Side-chain changes in a nanobody designed against a protein tyrosine phosphatase

The target, a protein tyrosine phosphatase from unclassified Elusimicrobiota, or possibly one domain of it, has the sequence: MKILFVCTGNTCRSVMAEGFLRKLKNVHSADWLDIKSCGTGATPGLKVPKIVLKIILDEGVDLSDHISTPVNKLIAGVSDYIFTMEEHHKNEIIRRYPELKDRVYLLKEFAINRKLDEPDVADPIGQPDEVYLQAAAEIKGLVEKLFTIIDKKRLEQ

The binder is a nanobody of 121 residues that starts from the sequence: QVQLQESGGGLVQPGGSLRLSCAASGRTSNALSMSWFRQAPGKEREFVATAYVIRGSTFYADSVQGRFTVSRDNAKNTVYLQMNSLKPEDTAVYYCAIVVVEDDGDPTLYWGQGTQVTVSS

The two are predicted to dock like this:
């Protein structure tokens, strides 16, 4: 099962989500998972903030070699599930790759399993460290729920 | 195809200010982000700042946060870098970059030729 996390720059939220799901993959020996992340506007060479790298390393996952990657047809097209942080990320992927419409989900709505009035995972960029920590805690909780859902879906095939 | 032209570089004293401009021409209607990078002599090219087209958010390298401001003029397909409180370590060639979505939906990265910024007494 191929999972793709998407934000704007592929430096913060999608990297956090990748890290938290990689931890769950390791803890549960979930060899059936393949996990990647990208950004709708990413440019190679953007630096992951030190706070983000520390958060993920505290989970036992080292993403210090992460290279920001723009979303493209190959990465998106091979993905079984595409999880976006915000609605405009979802709309952009569908605009560029309309054939993927049924594979693209808002992470928050998918994990909570209902439509939400505020479905976006807020962007911590440019905010104090505590805002990054709040975003990480939210994403961690969402990824834990996500793992439970996709593990059940894997077994239903 | 996209072409980028930087301007506004020059010599400035420490503590001074400069404003860089980068004009994009050609097929720019599907731009996703416009960015600034810099390269000092003998060093690797490093990220400075990005302006994202959708929602208009910005992102900065730690070394320039609070001193530099990136902004964009959609009507002119132009990105700006306002550089305040300049330091000698800001001396570099500054490059503009743009990510554009091609007809197949895939992104292509284009680079400008660079503009020299020199900060010295």

Residues are numbered sequentially along each chain, not by an antibody scheme. The site combines target loops, including T8 to T11, T40 to P49 and P70 to N72, with helical residues such as K73, H88 and R96. The nanobody's CDR2 lies against T8, G9, H88 and their neighbours, its framework residues F37 and F47 cover target T43 and L46, and its CDR3 reaches K73, R96 and Y97. Every structure and outcome here is computed, and none is measured. Each mutant is compared with the parent sequence, meaning the best design up to that point.

The first mutant changes Y to V at position 52, I to P at position 54 and V to Y at position 101. In the parent, Y52 rests on target T8, G9 and G41, I54 on H88, and V101 on R96. For binding to the target, the combination is predicted to be very harmful. No reliable complex emerges. Valine probably covers less of the glycine-rich surface than a ring does, but the three mutations cannot be separated.

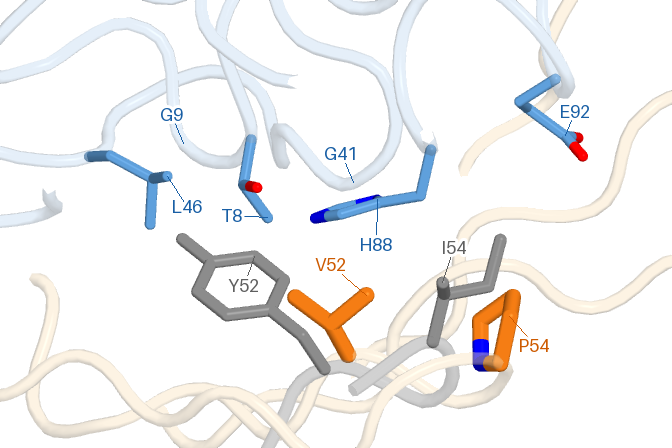
Y to V at position 52 and I to P at position 54 near target T8, G9, G41 and H88, with old side chains gray, new ones orange and target residues blue. Here and below, any dashes link polar atoms that lie close in one sampled model; the description keeps to bonds found in a majority of the models.

The next mutant changes V to N at position 99 and V to P at position 101, where the CDR3 valines lie against target T43 and R96, respectively. Modeling suggests that, upon these mutations, the binder gains affinity for the target. N99 forms a hydrogen bond to the backbone of target A42, and P101 keeps the contact with R96, although binder P107 loses its packing on N72. An amide suits exposed backbone, and proline may stiffen the loop, so either could contribute. This mutant becomes the parent sequence.

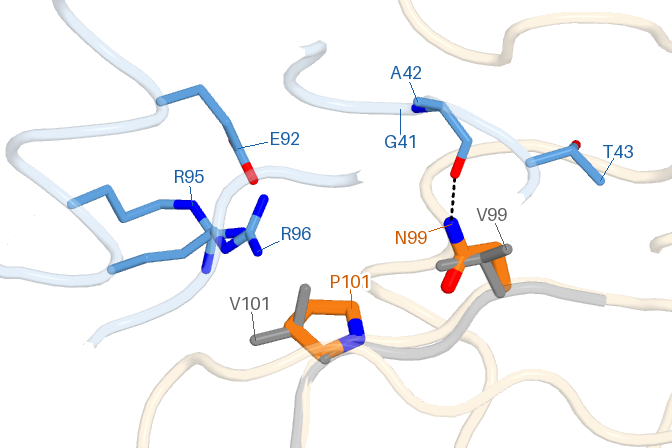
V to N at position 99 and V to P at position 101, with target A42, T43 and R96.

Three mutations follow: N to P at position 30, P to N at position 101 and D to N at position 104. N30 only grazes target R95, P101 lies on R96, and D104 brushes K73, R96 and Y97. Predicted binding deteriorates sharply versus the parent sequence, and the binder cannot be placed with confidence. Possible causes include altered loop shapes and the loss of a negative charge beside a basic patch.

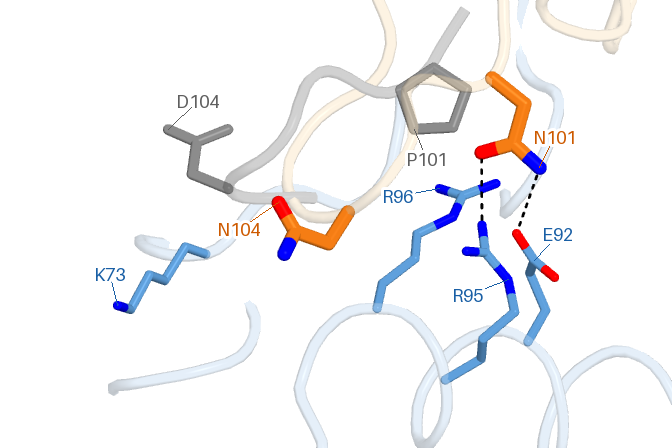
P to N at position 101 and D to N at position 104, with target K73, E92, R95 and R96.

A single mutation, L to F at position 32, replaces a CDR1 residue in marginal contact with target T40, G41, E92 and R96. As far as binding the target goes, it is predicted to be detrimental. The ring settles against G41 and R96, binder S33 gains a hydrogen bond to T43, and P107 regains N72. However, binder G105 loses its backbone hydrogen bond to R96. The larger side chain may disturb that arginine, at a cost the added contacts do not repay.

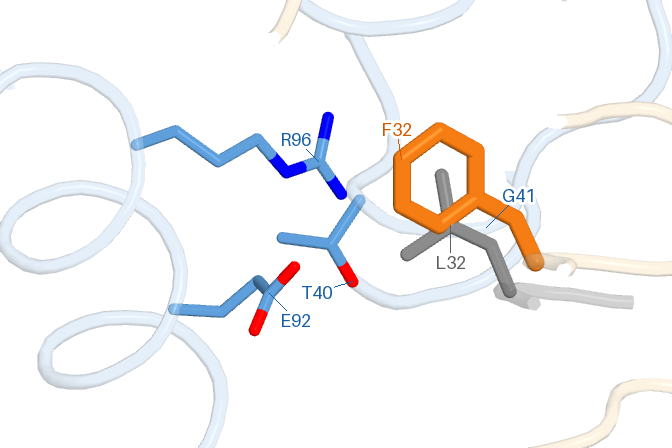
L to F at position 32, with target T40, G41, E92 and R96.

Another mutant combines F to I at position 59, G to W at position 105 and D to Y at position 106. F59 covers target T11, L46 and P49, and the G105 backbone hydrogen-bonds to R96 and Y97. D106 lies against N72 and K73 and hydrogen-bonds to Y97 and the K73 backbone. For binding to the target, these mutations are expected to be severely harmful. No dependable pose results. Two bulky rings probably fit poorly in a closely bonded polar turn, though the smaller residue at 59 may also matter.

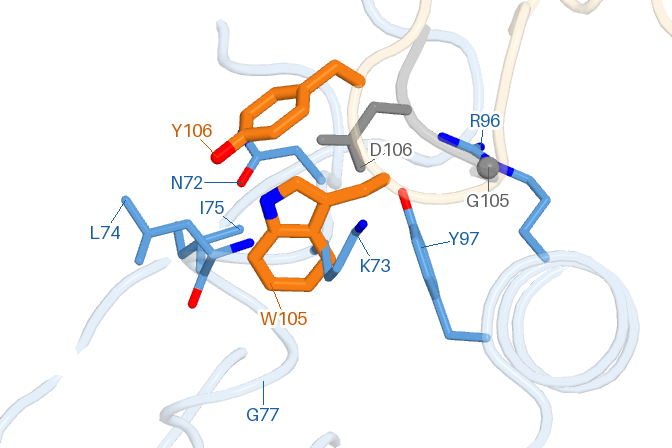
G to W at position 105 and D to Y at position 106, laid onto the earlier design's pose, with target N72, K73, R96 and Y97.

Next come N to F at position 30, R to S at position 55 and P to W at position 107. N30 skims target R95, R55 forms salt bridges with E86 and D120 and leans on H88, and P107 sits against P70. Modeling suggests that the binder loses affinity with these mutations. F30 finds no lasting partner, S55 only grazes T8, and W107 spans P44 and P70. Binder L32 and F37 gain packing, and S33 switches its hydrogen bond from G41 to T43, while I54 loses H88 and D106 loses N72. The interface seems to readjust unfavorably, with no single mutation clearly responsible.

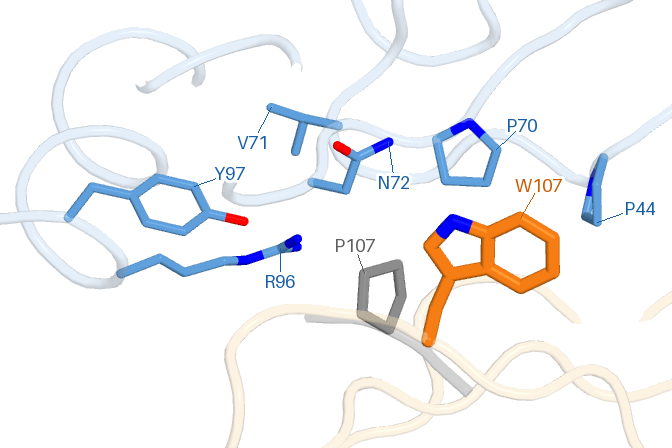
P to W at position 107, with target P44, P70, V71 and N72.

The following mutant changes L to T at position 32, S to L at position 33 and P to E at position 107. L32 lightly meets the target around G41 and R96, S33 hydrogen-bonds to the G41 backbone, and P107 rests on P70. Computed binding falls far below that of the parent sequence. The binder adopts a different pose, with T32 making no stable contact, L33 on target T43 and G45, and E107 lying against K47 and hydrogen-bonding to its backbone. Leucine cannot supply the serine's side-chain hydrogen bond, which may contribute to the shift.

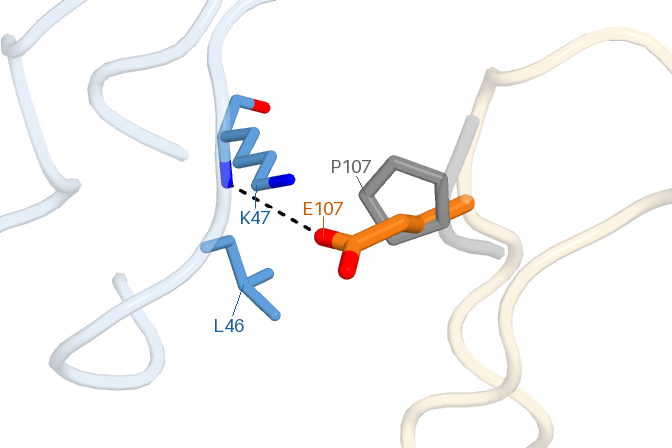
P to E at position 107, with the old binder laid onto the new pose, beside target L46 and K47.

R to G at position 55 removes the CDR2 side chain that pairs with target E86 and D120 and contacts H88. As far as binding the target goes, this mutation is predicted to be beneficial. G55 has no persistent contact, so the contacts do not explain the gain. Exposed salt bridges often contribute little, and glycine may ease the CDR2 turn. The earlier loss with serine here may therefore owe more to its companion mutations. G55 joins the parent sequence.

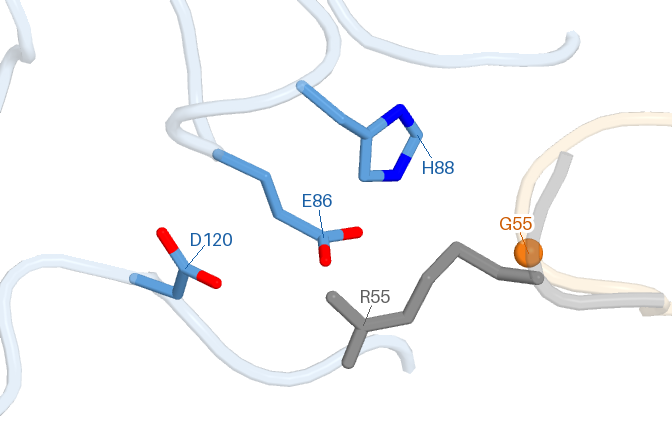
R to G at position 55, with target E86, H88 and D120.

The next pair is L to Q at position 32 and P to Y at position 107, replacing the leucine near target G41 and R96 and the proline on P70. For binding to the target, the pair is predicted to be strongly harmful. The model finds no convincing placement. Both positions may prefer their original nonpolar residues, though either mutation could account for the loss.

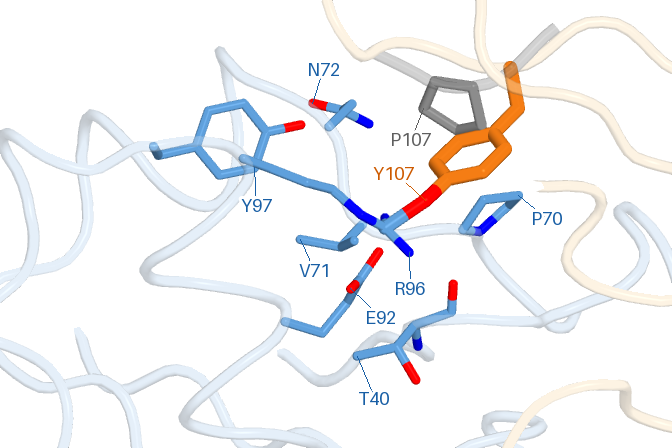
P to Y at position 107, with target P70, V71, N72 and Y97.

T to G at position 58 alters a CDR2 residue that just reaches target I125. Modeling suggests that the binder retains about the same affinity. Glycine keeps the same faint contact, so the threonine side chain seems to add little. The parent sequence is unchanged.

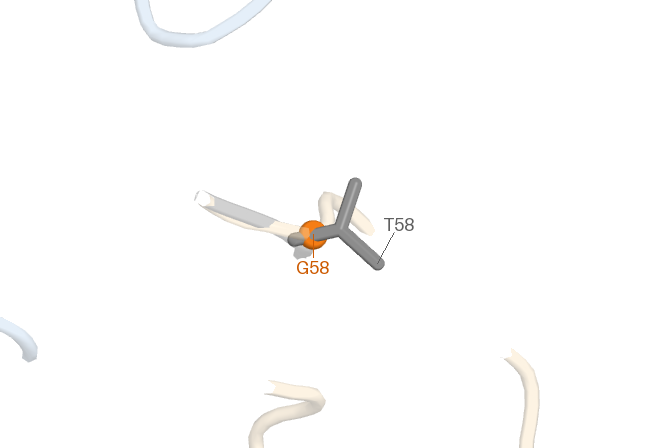
T to G at position 58, with no target residue close enough to be drawn.

Another mutant introduces Y to K at position 52 and P to K at position 101. Y52 covers target T8, G9 and G41, while P101 now only brushes R95 and R96. Predicted binding deteriorates greatly versus the parent sequence, leaving no trustworthy pose. Lysine lacks the tyrosine's flat face, and at 101 it would bring positive charge near two arginines. Either could be costly.

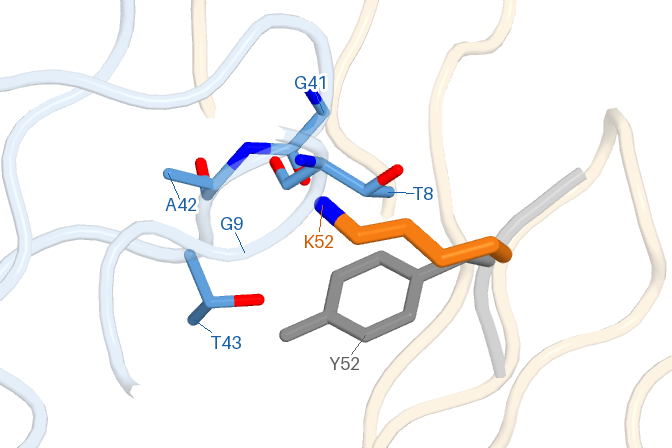
Y to K at position 52, laid onto the earlier design's pose, with target T8, G9 and G41.

T to V at position 58 returns to the threonine at the edge of target I125. As far as binding the target goes, the mutation is computed to be roughly neutral. Valine makes the same marginal contact, again suggesting that this side chain matters little, and it is not carried forward.

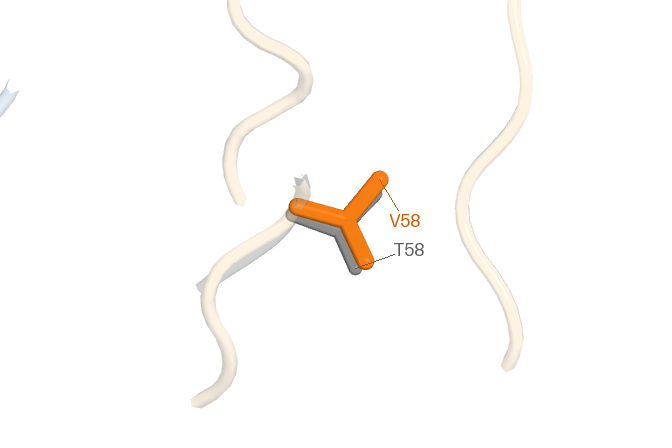
T to V at position 58, with no target residue near enough to be shown.

The next mutant changes N to G at position 30, M to S at position 34 and T to G at position 58. N30 and T58 graze target R95 and I125, respectively, and M34 has no regular contact. For binding to the target, the set is predicted to be beneficial. The mutated positions gain no contacts, but binder L32 now packs against target E92. Since G58 alone was about neutral, the CDR1 mutations are the likelier cause, perhaps by letting that loop settle differently. All three enter the parent sequence.

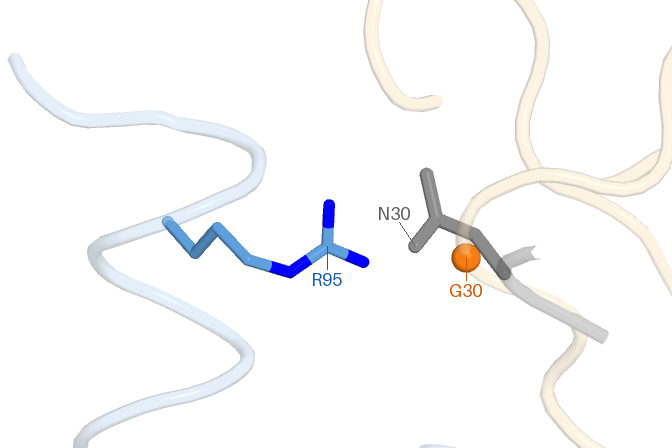
N to G at position 30, with target R95.

S to T at position 35, D to L at position 106 and P to E at position 107 are then combined. S35 hydrogen-bonds to target T43, D106 bonds to Y97 and the K73 backbone, and P107 lies on P70 and N72. Modeling suggests that the binder loses much of its affinity, and no credible complex forms. Leucine cannot accept hydrogen bonds as aspartate does, a plausible cause that this mutant does not isolate.

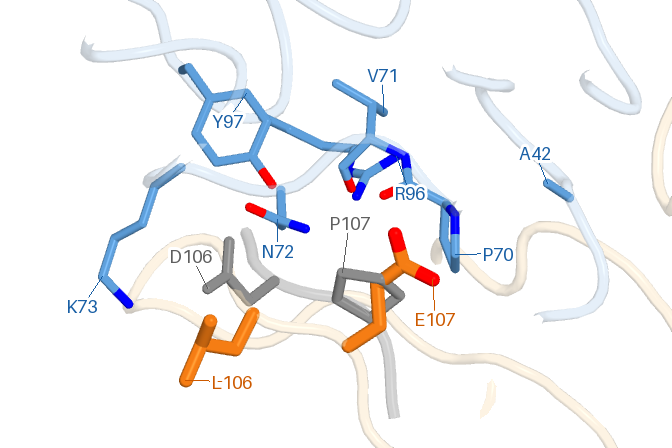
D to L at position 106 and P to E at position 107, laid onto the earlier design's pose, with target P70, N72, K73 and Y97.

Y to N at position 52 alone replaces the ring lying on target T8, G9 and G41. Predicted binding drops steeply relative to the parent sequence, and the pose becomes uncertain. Glycines leave the target backbone open to a broad, flat side chain, and asparagine is probably too small to cover it. The valine and lysine mutants are consistent with this reading.

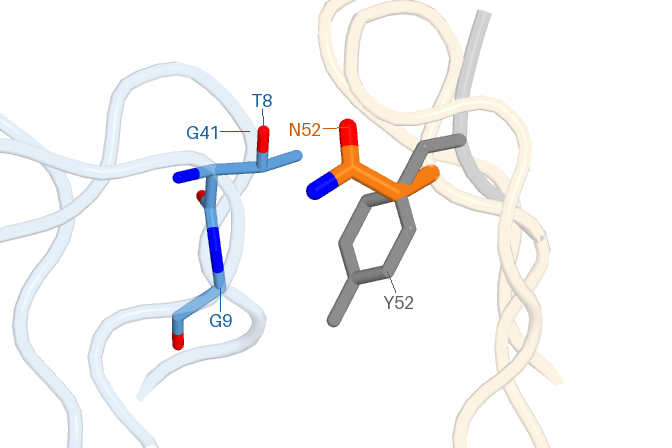
Y to N at position 52, laid onto the earlier design's pose, with target T8, G9 and G41.

A further mutant changes Y to F at position 52, D to E at position 104 and P to S at position 107. Y52 lies on target T8, G9 and G41, D104 now forms a salt bridge with K73, and P107 contacts P70 and N72. As far as binding the target goes, the combination is predicted to be highly detrimental. F52 preserves the ring's packing, but E104 loses the salt bridge and S107 only skims P70. Binder L32 moves from E92 to R96, and binder D62 gains a salt bridge with target K50. The weakened CDR3 contacts are a likely cause, although a role for the tyrosine hydroxyl cannot be excluded.

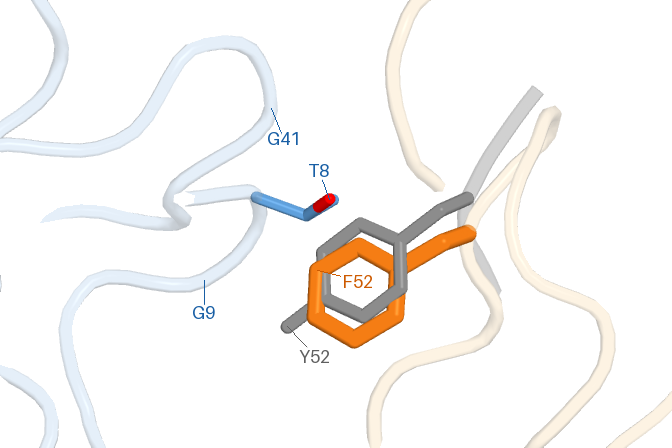
Y to F at position 52, with target T8, G9 and G41.

The best design carries G30, S34, G55, G58, N99 and P101. It has a confidently modelled interface and is predicted to bind far better than the starting nanobody. Its sequence is: QVQLQESGGGLVQPGGSLRLSCAASGRTSGALSSSWFRQAPGKEREFVATAYVIGGSGFYADSVQGRFTVSRDNAKNTVYLQMNSLKPEDTAVYYCAINVPEDDGDPTLYWGQGTQVTVSS

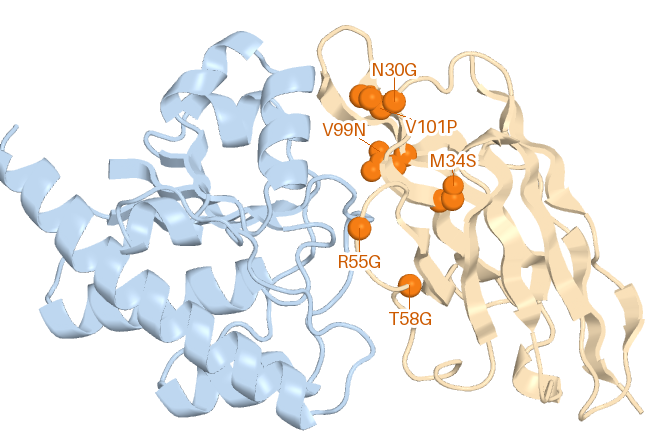
The whole final complex, with the target pale blue, the binder pale orange and the side chains that differ from the start as orange spheres.

The predictions favor a binder that lays an aromatic ring, tyrosine in the best design, from position 52 across target T8, G9 and G41. Nonpolar residues accompany it, with I54 on target H88, F37 and F47 around T43 and L46, and F59 on T11, L46, P49 and I125. The target's G41 to T43 stretch takes hydrogen bonds from small polar side chains at binder positions 33, 35, 50 and 99. Around target P70, K73, R96 and Y97, the favored CDR3 has prolines at 101 and 107, aspartates at 104 and 106 and glycine at 105, although these positions were varied only in combination.

At the margins, glycine is favored over arginine at 55, small residues at 30 and 34 are favored as a set, and 58 tolerates glycine, valine or threonine. The predictions argue against giving up the ring at 52, enlarging L32 to phenylalanine, or putting bulky residues into the CDR3 turn, and they give no reason to assume that an added contact means tighter binding.